# Reshaping a minibinder for TonB

Our target was the energy transducer TonB from Bryobacter aggregatus.

Target sequence: MQRKWDKPPQILSRVLAEYTAAAREKKIEGLVRLSVVIRADGSIGEVELVDSLDPGLDQKAIAAVQQWRCEPAQLDGEAVAAAATIEIAFQLPRSGPAPERPTIEVG

Starting minibinder: QREVEVPFWVLPGYFLQVFPIVSPDYIQYIFVYFRPLGKPPLSKKELKKYRKEGKKMAEEALKNQ

Modelled complex:
């Protein structure tokens, strides 16, 4: 069944998931992947951790997304729930030899 | 911190929004892959493909700020 929104969901406000001091010191980089439902009222439901990067960074990402506010998707003039996969990339500025291309991988 | 939004449809019913956030200490990219309830999540291969495309577009947008 193919359904097409009148409007996709829109993120109205974001809370930043900050690096932890520990992860910065260890130079941990990569993706935290989360799964959520955006309810018809725009609230985010339970945040599921799909792919972990680092326990501290995982918790920063989850806590940040839990505070996001969204406008829900619209279908036939009505607000409807939607699902989303959220990837939060943590990457530090490079001062050594640059890789050919930055890689963001989820293992 | 400045935020640049890069929204686009990747497949019928699947919508990607990319948020590159640049600060003095680090860069954070946020990729949000929206889909209708009942549609399966994109595969890891599809996520990697569209993440690469979205990041490239976001990097270009940042150069133009």
């Amino acid at each position: 069944m193919q359904r097409k929104w009148d409007k996709p969901p829109q993120i109205l406000s974001r809370v930043l998931a900050e690096y932890t001091a520990a992860a910065r010191e260890k130079k941990i980089e990569g993706l935290v992947r989360l799964s959520v439902v955006i309810r018809a009222d725009g609230s985010i439901g339970e945040v599921e951790l799909v792919d972990s990067l680092d326990p501290g960074l995982d918790q920063k990402a989850i806590a940040a997304v839990q505070q996001w506010r969204c406008e829900p998707a619209q279908l036939d003039g009505e607000a409807v729930a939607a699902a989303a996969t959220i990837e939060i990339a943590f990457q530090l500025p490079r001062s050594g030899p640059a890789p050919e291309r930055p890689t963001i991988e989820v293992g | 911190q400045r935020e640049v939004e890069v929204p686009f449809w990747v497949l019928p019913g699947y919508f990607l929004q990319v948020f590159p956030i640049v600060s003095p200490d680090y860069i954070q990219y946020i990729f949000v892959y929206f889909r209708p309830l009942g549609k399966p999540p994109l595969s890891k291969k599809e996520l990697k493909k569209y993440r690469k495309e979205g990041k490239k577009m976001a990097e270009e947008a940042l150069k133009n700020q």

Every structure and every verdict on binding here was computed, and none was measured.

## 1. F19G/L37E

We began with F19G/L37E, which left predicted affinity about where it was. The binder's Phe19 had rested against the target's Ile11 and Arg14; glycine offered just a backbone hydrogen bond to Arg14. In a binder loop, Glu37 kept the target's Ala81 and Ala82 but let go of Val37 and Ala83. New contacts elsewhere may have compensated. We kept the starting design.

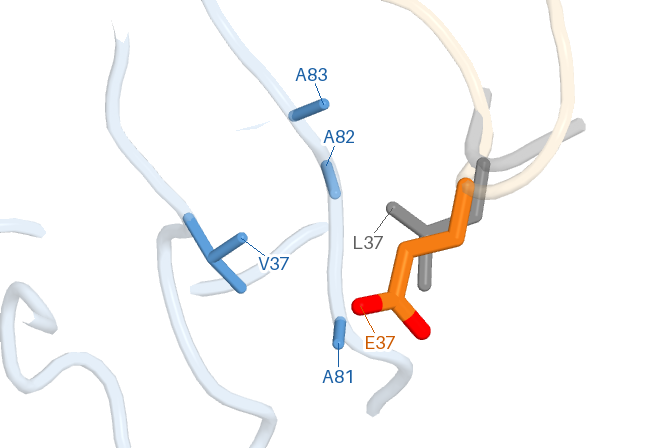
L37E beside the target's Val37 and Ala81 to Ala83, with the old side chain gray, the new one orange and target residues blue. Here and below, any dashes link polar atoms that lie close in one sampled model; the text goes by what most predictions agree on, which may be fewer bonds.

## 2. P12K/V22I

Set against the working design, P12K/V22I was indistinguishable in predicted binding. The binder's loop residue Pro12 had only grazed the target's Gln2, and lysine found no steady partner. Neither valine nor isoleucine at position 22, on the binder's second strand, made lasting contact. Neither swap was retained.

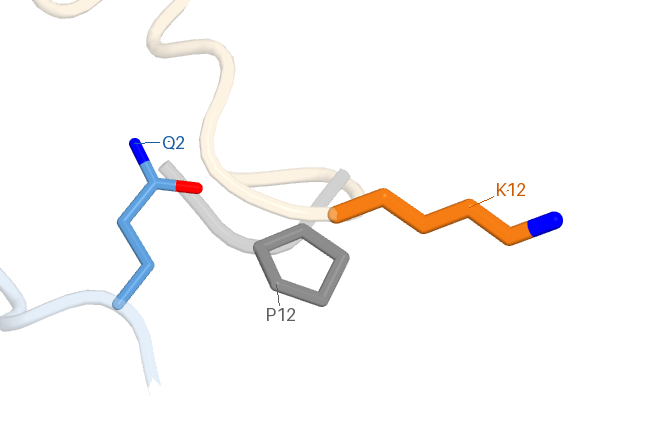
P12K near the target's Gln2.

## 3. Q28N/L37R

Q28N/L37R lost on predicted affinity and was dropped. On the binder's third strand, shortening Gln28 to asparagine moved its hydrogen bond from the backbone of the target's Ala17 to that of Ala89. Arg37 gave up the target's Val37 and Ala83. Glutamate had done likewise without a net penalty, so suspicion fell on Asn28 or on arginine's charge and bulk.

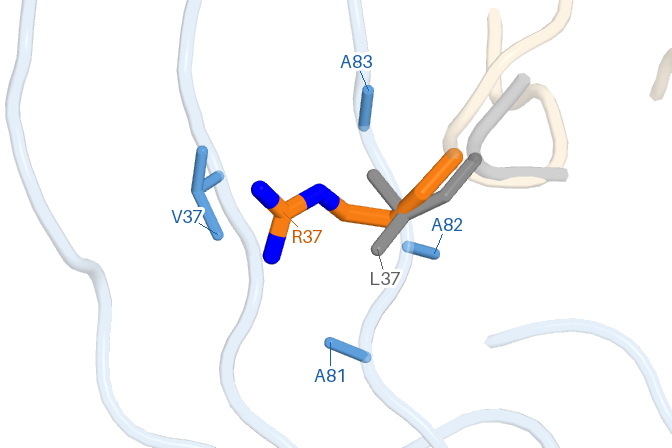
L37R with the target's Val37 and Ala81 to Ala83.

## 4. F31L/K39Y

In the model, F31L/K39Y made the binder no better or worse at binding. Leu31, on the third strand, preserved both the backbone pairing and the side-chain contact with the target's Glu87, suggesting that a ring was not essential there. Binder loop position 39 merely went from brushing the target's Gln2 to brushing Lys4. The working design stood.

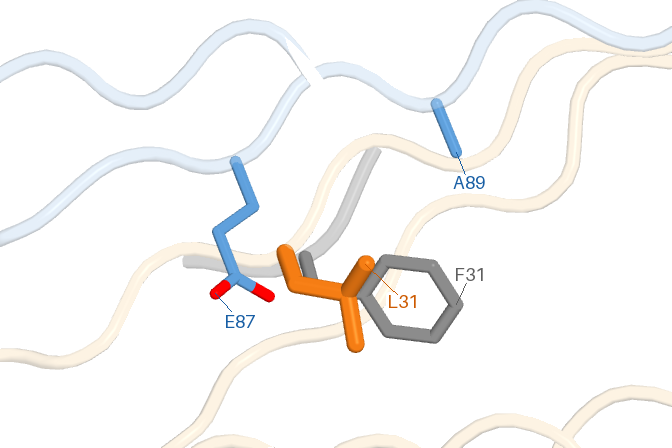
F31L opposite the target's Glu87 and Ala89.

## 5. V22I/Q28L/F31Y

What V22I/Q28L/F31Y did to predicted binding was improve it. The binder's Leu28 traded glutamine's hydrogen bond to the target's Ala17 for nonpolar contact with Phe90. Tyr31 held the target's Glu87 as phenylalanine had, and Ile22 stayed clear of the interface. Nearby, the binder's Asp25 and Ile27 picked up the target's Arg24 and Gln91, respectively. Leucine against an aromatic ring was an attractive explanation, though no variant isolated it. All three swaps entered the working design.

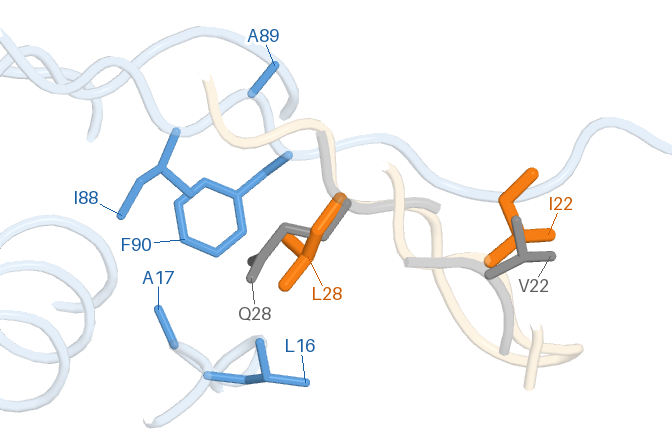
Q28L and V22I, shown with the target's Leu16, Ala17 and Ile88 to Phe90.

## 6. P7N/G13D/E60K

Next came P7N/G13D/E60K, which raised predicted affinity. These positions, in the binder's first strand, a loop and the helix, had no steady hold on the target before or after. The binder's Trp9 did gain contact with the target's Lys4, but the contacts offered little explanation beyond that. We carried all three swaps forward.

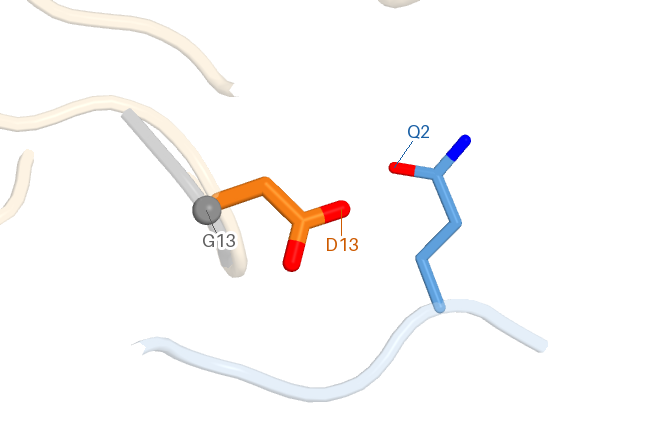
G13D and the target's Gln2.

## 7. E3D/R51L

Compared with the working design, E3D/R51L was far inferior in computed binding. From the binder's helix, Arg51 had lain against the target's Leu31 and formed a salt bridge with Glu87, despite the like charge of Arg33 nearby. Leucine scarcely reached Glu87, and the binder's Tyr33 lost its hold on that residue too. Shortening the binder's Glu3 removed only a glancing contact with the target's Arg14, so the disruption around Glu87 seemed the likelier cause. We discarded the pair.

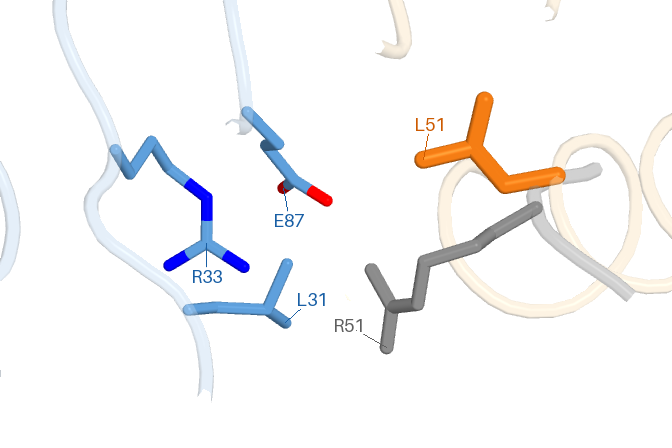
R51L facing the target's Leu31, Arg33 and Glu87.

## 8. F19W/I21M/Y31N

F19W/I21M/Y31N fell behind on predicted affinity and was set aside. On the binder's second strand, Trp19 shifted from the target's Ile11 toward Leu16 while keeping Arg14, and Met21 still met Leu16. Asn31 preserved the backbone pairing with the target's Glu87 but lost the side-chain contact, as did the binder's Arg51. Perhaps asparagine was too small and polar to cover a surface that phenylalanine, leucine and tyrosine had all covered.

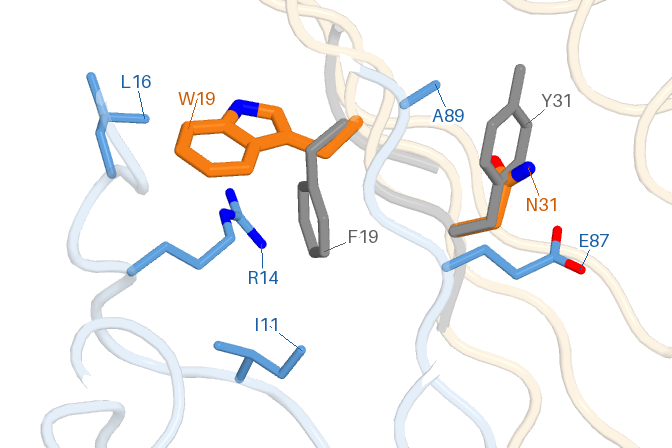
Y31N and F19W with the target's Ile11, Arg14, Leu16, Glu87 and Ala89.

## 9. D25E/Y29W/P36T

In the model, D25E/Y29W/P36T left the binder much worse at binding, with no trustworthy placement on the target. Previously, the binder's Asp25 had made a backbone hydrogen bond to the target's Arg24, Tyr29 had paired with Ala89, and Pro36 had leaned on Trp5. A bulkier ring in the third strand, or the loss of a rigid proline just beyond it, might have upset the pairing. None of these swaps was kept.

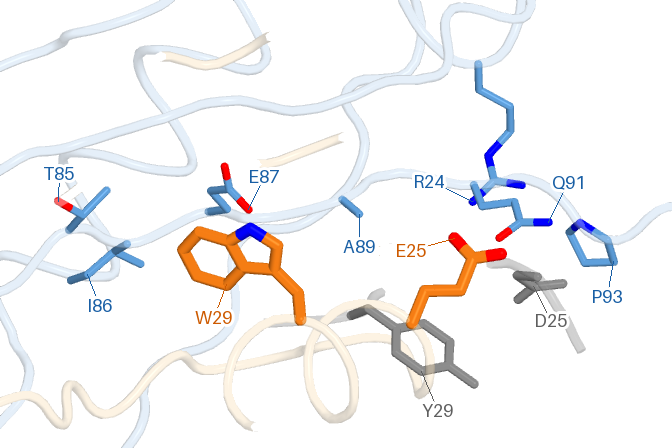
D25E and Y29W laid onto the earlier design's pose, with the target's Arg24, Thr85 to Glu87, Ala89, Gln91 and Pro93.

## 10. L37M/P41Y/K44W

L37M/P41Y/K44W did essentially nothing to predicted binding. The binder's Met37 covered the same nonpolar patch as leucine, and Tyr41, in a loop, gained a hydrogen bond to the target's Ser35. On the helix, Trp44 lay against the target's Arg33, removing a like-charge encounter but also a salt bridge to Asp51. The binder's Arg35 and Leu47 lost contacts, so gains and losses may have cancelled. The working design was unchanged.

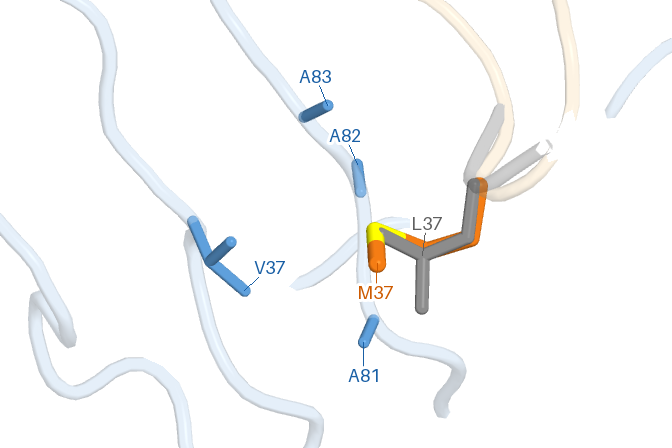
L37M over the target's Val37 and Ala81 to Ala83.

## 11. P12K/L47V

Then came P12K/L47V, which improved predicted affinity. The binder's Lys12 skimmed the target's first three residues, while Trp9 moved from the target's Lys4 to Arg3. On the helix, the smaller Val47 gave up leucine's close contact with the target's Arg33 and Thr85, and the binder's Lys44 no longer sat near Arg33. Easing that repulsion may have helped, although the contacts gave no clear answer, and P12K had earlier been part of a tie. Both swaps joined the working design.

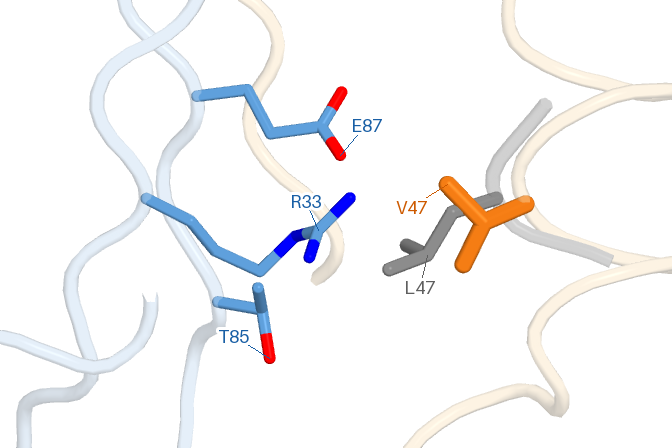
L47V beside the target's Arg33, Thr85 and Glu87.

## 12. R35K/P41G

We set R35K/P41G against the new working design and found comparable predicted binding. On the binder's third strand, Lys35 retained the backbone pairing and side-chain contact with the target's Ala83, but lacked arginine's hydrogen bond to Thr85. Gly41 lost proline's faint touch on that same threonine. Those contacts looked dispensable, but we adopted neither swap.

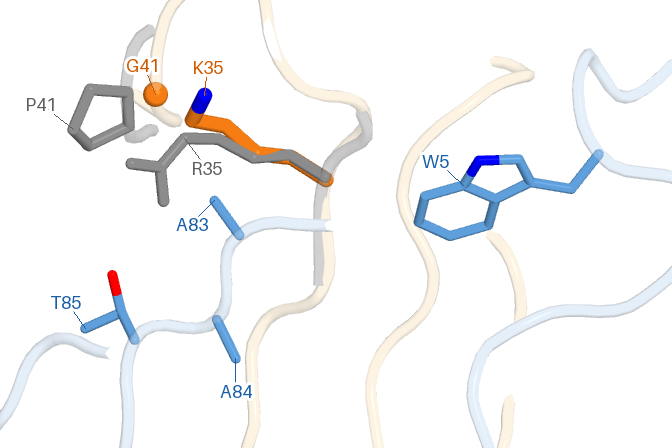
R35K and P41G with the target's Trp5 and Ala83 to Thr85.

## 13. K12E/L28A

Against the working design, K12E/L28A lost on predicted affinity. Reversing the charge at binder position 12 ended its light contact with the target's amino terminus. Ala28 was too short to reach the target's Phe90 and only grazed Ala89. That fitted a preference for a larger nonpolar side chain at 28, although the charge reversal may also have mattered. Lys12 and Leu28 stayed.

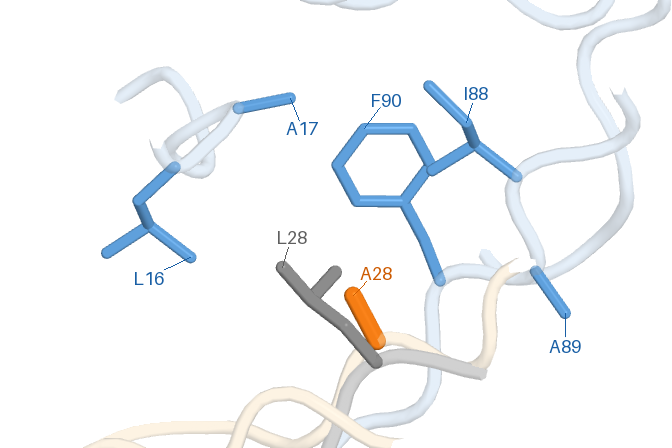
L28A with the target's Leu16, Ala17 and Ile88 to Phe90.

## 14. F15Y/Y26F/V32E

F15Y/Y26F/V32E appeared far worse at binding in the model, which could no longer place it with confidence. The binder's Phe15 had touched the target's Pro8, and Tyr26 its Tyr19; those swaps only added or removed a hydroxyl. The binder's Val32, however, had nestled against the target's Trp68 and Ile86. Burying a charge there would be costly, making Glu32 the main suspect. We rejected the variant.

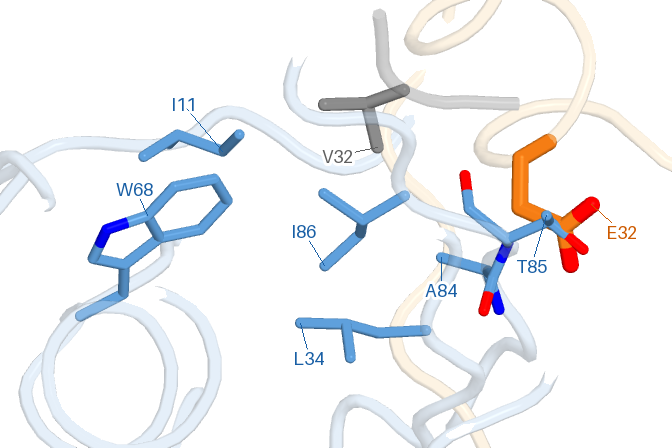
V32E laid onto the earlier design's pose, among the target's Ile11, Leu34, Trp68 and Ala84 to Ile86.

## 15. D25E/F34V/L37F

The effect of D25E/F34V/L37F was to reduce predicted binding. The binder's Phe34 had filled a nonpolar pocket formed by the target's Trp5, Pro9, Ile11, Ile38 and Ala84; valine reached only Trp5 and Pro9. Phe37 kept the target's Val37 but left the neighbouring alanines. Since Glu25 preserved the backbone hydrogen bond to the target's Arg24, poorer nonpolar fit seemed the better explanation. Nothing was carried forward.

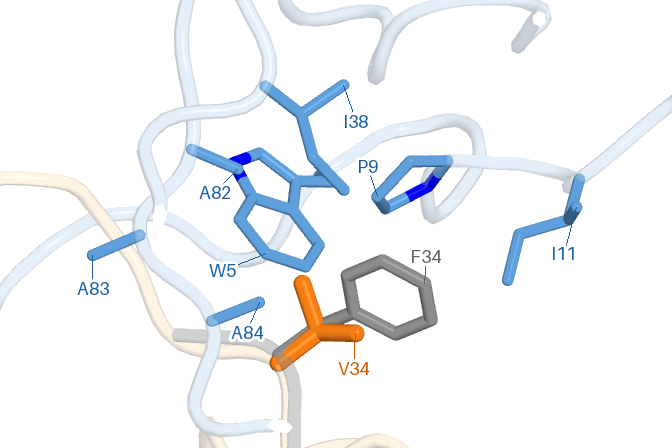
F34V amid the target's Trp5, Pro9, Ile11, Ile38 and Ala82 to Ala84.

## 16. W9Q/Y29L

W9Q/Y29L weakened predicted affinity and was not kept. From the binder's first strand, Trp9 had spread across the target's Arg3, Trp5 and Pro8, whereas glutamine held none of them. Leu29 maintained the pairing with the target's Ala89 and added contact with Ile104. The missing tryptophan ring was the plausible cause, though the binder's Lys12 also drew near the like-charged target Lys4.

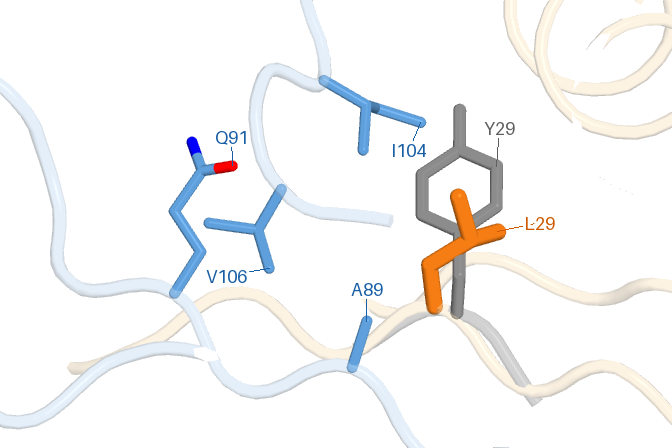
Y29L with the target's Ala89, Gln91, Ile104 and Val106.

## 17. E5T/I27V/Y31W

Set beside the working design, E5T/I27V/Y31W was far inferior in predicted binding. Threonine at binder loop position 5 lost glutamate's salt bridge to the target's Arg14. Val27 held the target's Gln91 as before, and Trp31 actually widened its reach from Glu87 to the target's Leu31 and Ala89. The lost bridge or a strained fit for tryptophan may have contributed, but the contacts did not explain so large a drop. We dropped all three swaps.

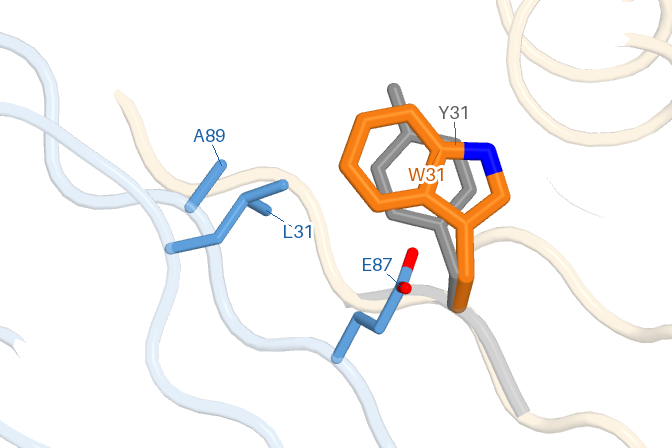
Y31W against the target's Leu31, Glu87 and Ala89.

## 18. E5W/F19D

E5W/F19D came out behind the working design on predicted affinity. The binder's Trp5 only brushed the target's Gln10 and Arg14, forfeiting the salt bridge. Asp19 formed its own bridge to Arg14, where phenylalanine had simply rested against it. Apparently, relocating the acid was not an even exchange. Neither swap was adopted.

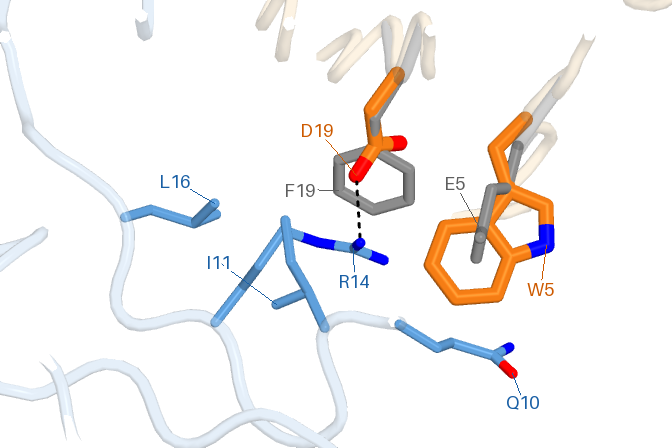
F19D and E5W with the target's Gln10, Ile11, Arg14 and Leu16.

## What the predictions favored

The best design came from variant 11 and carried P7N/P12K/G13D/V22I/Q28L/F31Y/L47V/E60K. Its predicted binding was far better than the starting design's, with a confidently modelled interface.

Final minibinder: QREVEVNFWVLKDYFLQVFPIISPDYILYIYVYFRPLGKPPLSKKEVKKYRKEGKKMAEKALKNQ

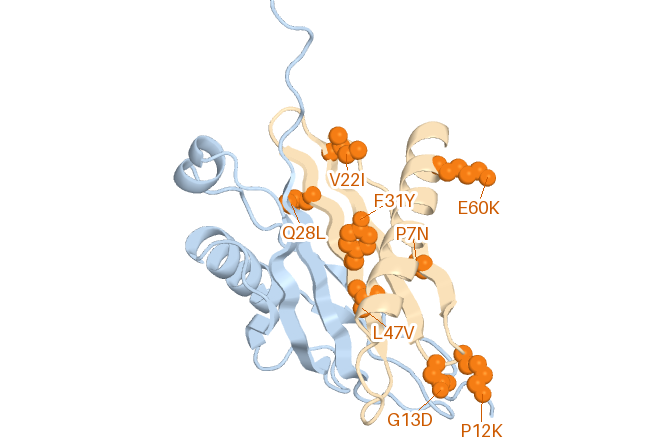
The final complex, with the target pale blue, the binder pale orange and side chains that differ from the start as orange spheres.

So what did this target want? Because swaps came in groups, each preference remained an inference. Above all, the predictions favored a binder strand whose residues 27, 29, 31, 33 and 35 paired backbone to backbone with the target's Gln91, Ala89, Glu87, Thr85 and Ala83. Between them, they favored nonpolar binder side chains: Leu28 against Phe90, Ile30 and Val32 against Trp68, and Phe34 filling the pocket beside Trp5.

At the edges, they favored the binder's Trp9 over the target's amino-terminal segment, and leucine or methionine at binder position 37. The preferred charges were the binder's Arg51 opposite the target's Glu87 and its Glu5 opposite Arg14. Binder position 31 accommodated tyrosine, phenylalanine or leucine, while variants with asparagine or tryptophan there fared worse.

The things to avoid, by these predictions, were a charge at binder position 32, smaller side chains at 9, 28 or 34, and the loss of either salt bridge.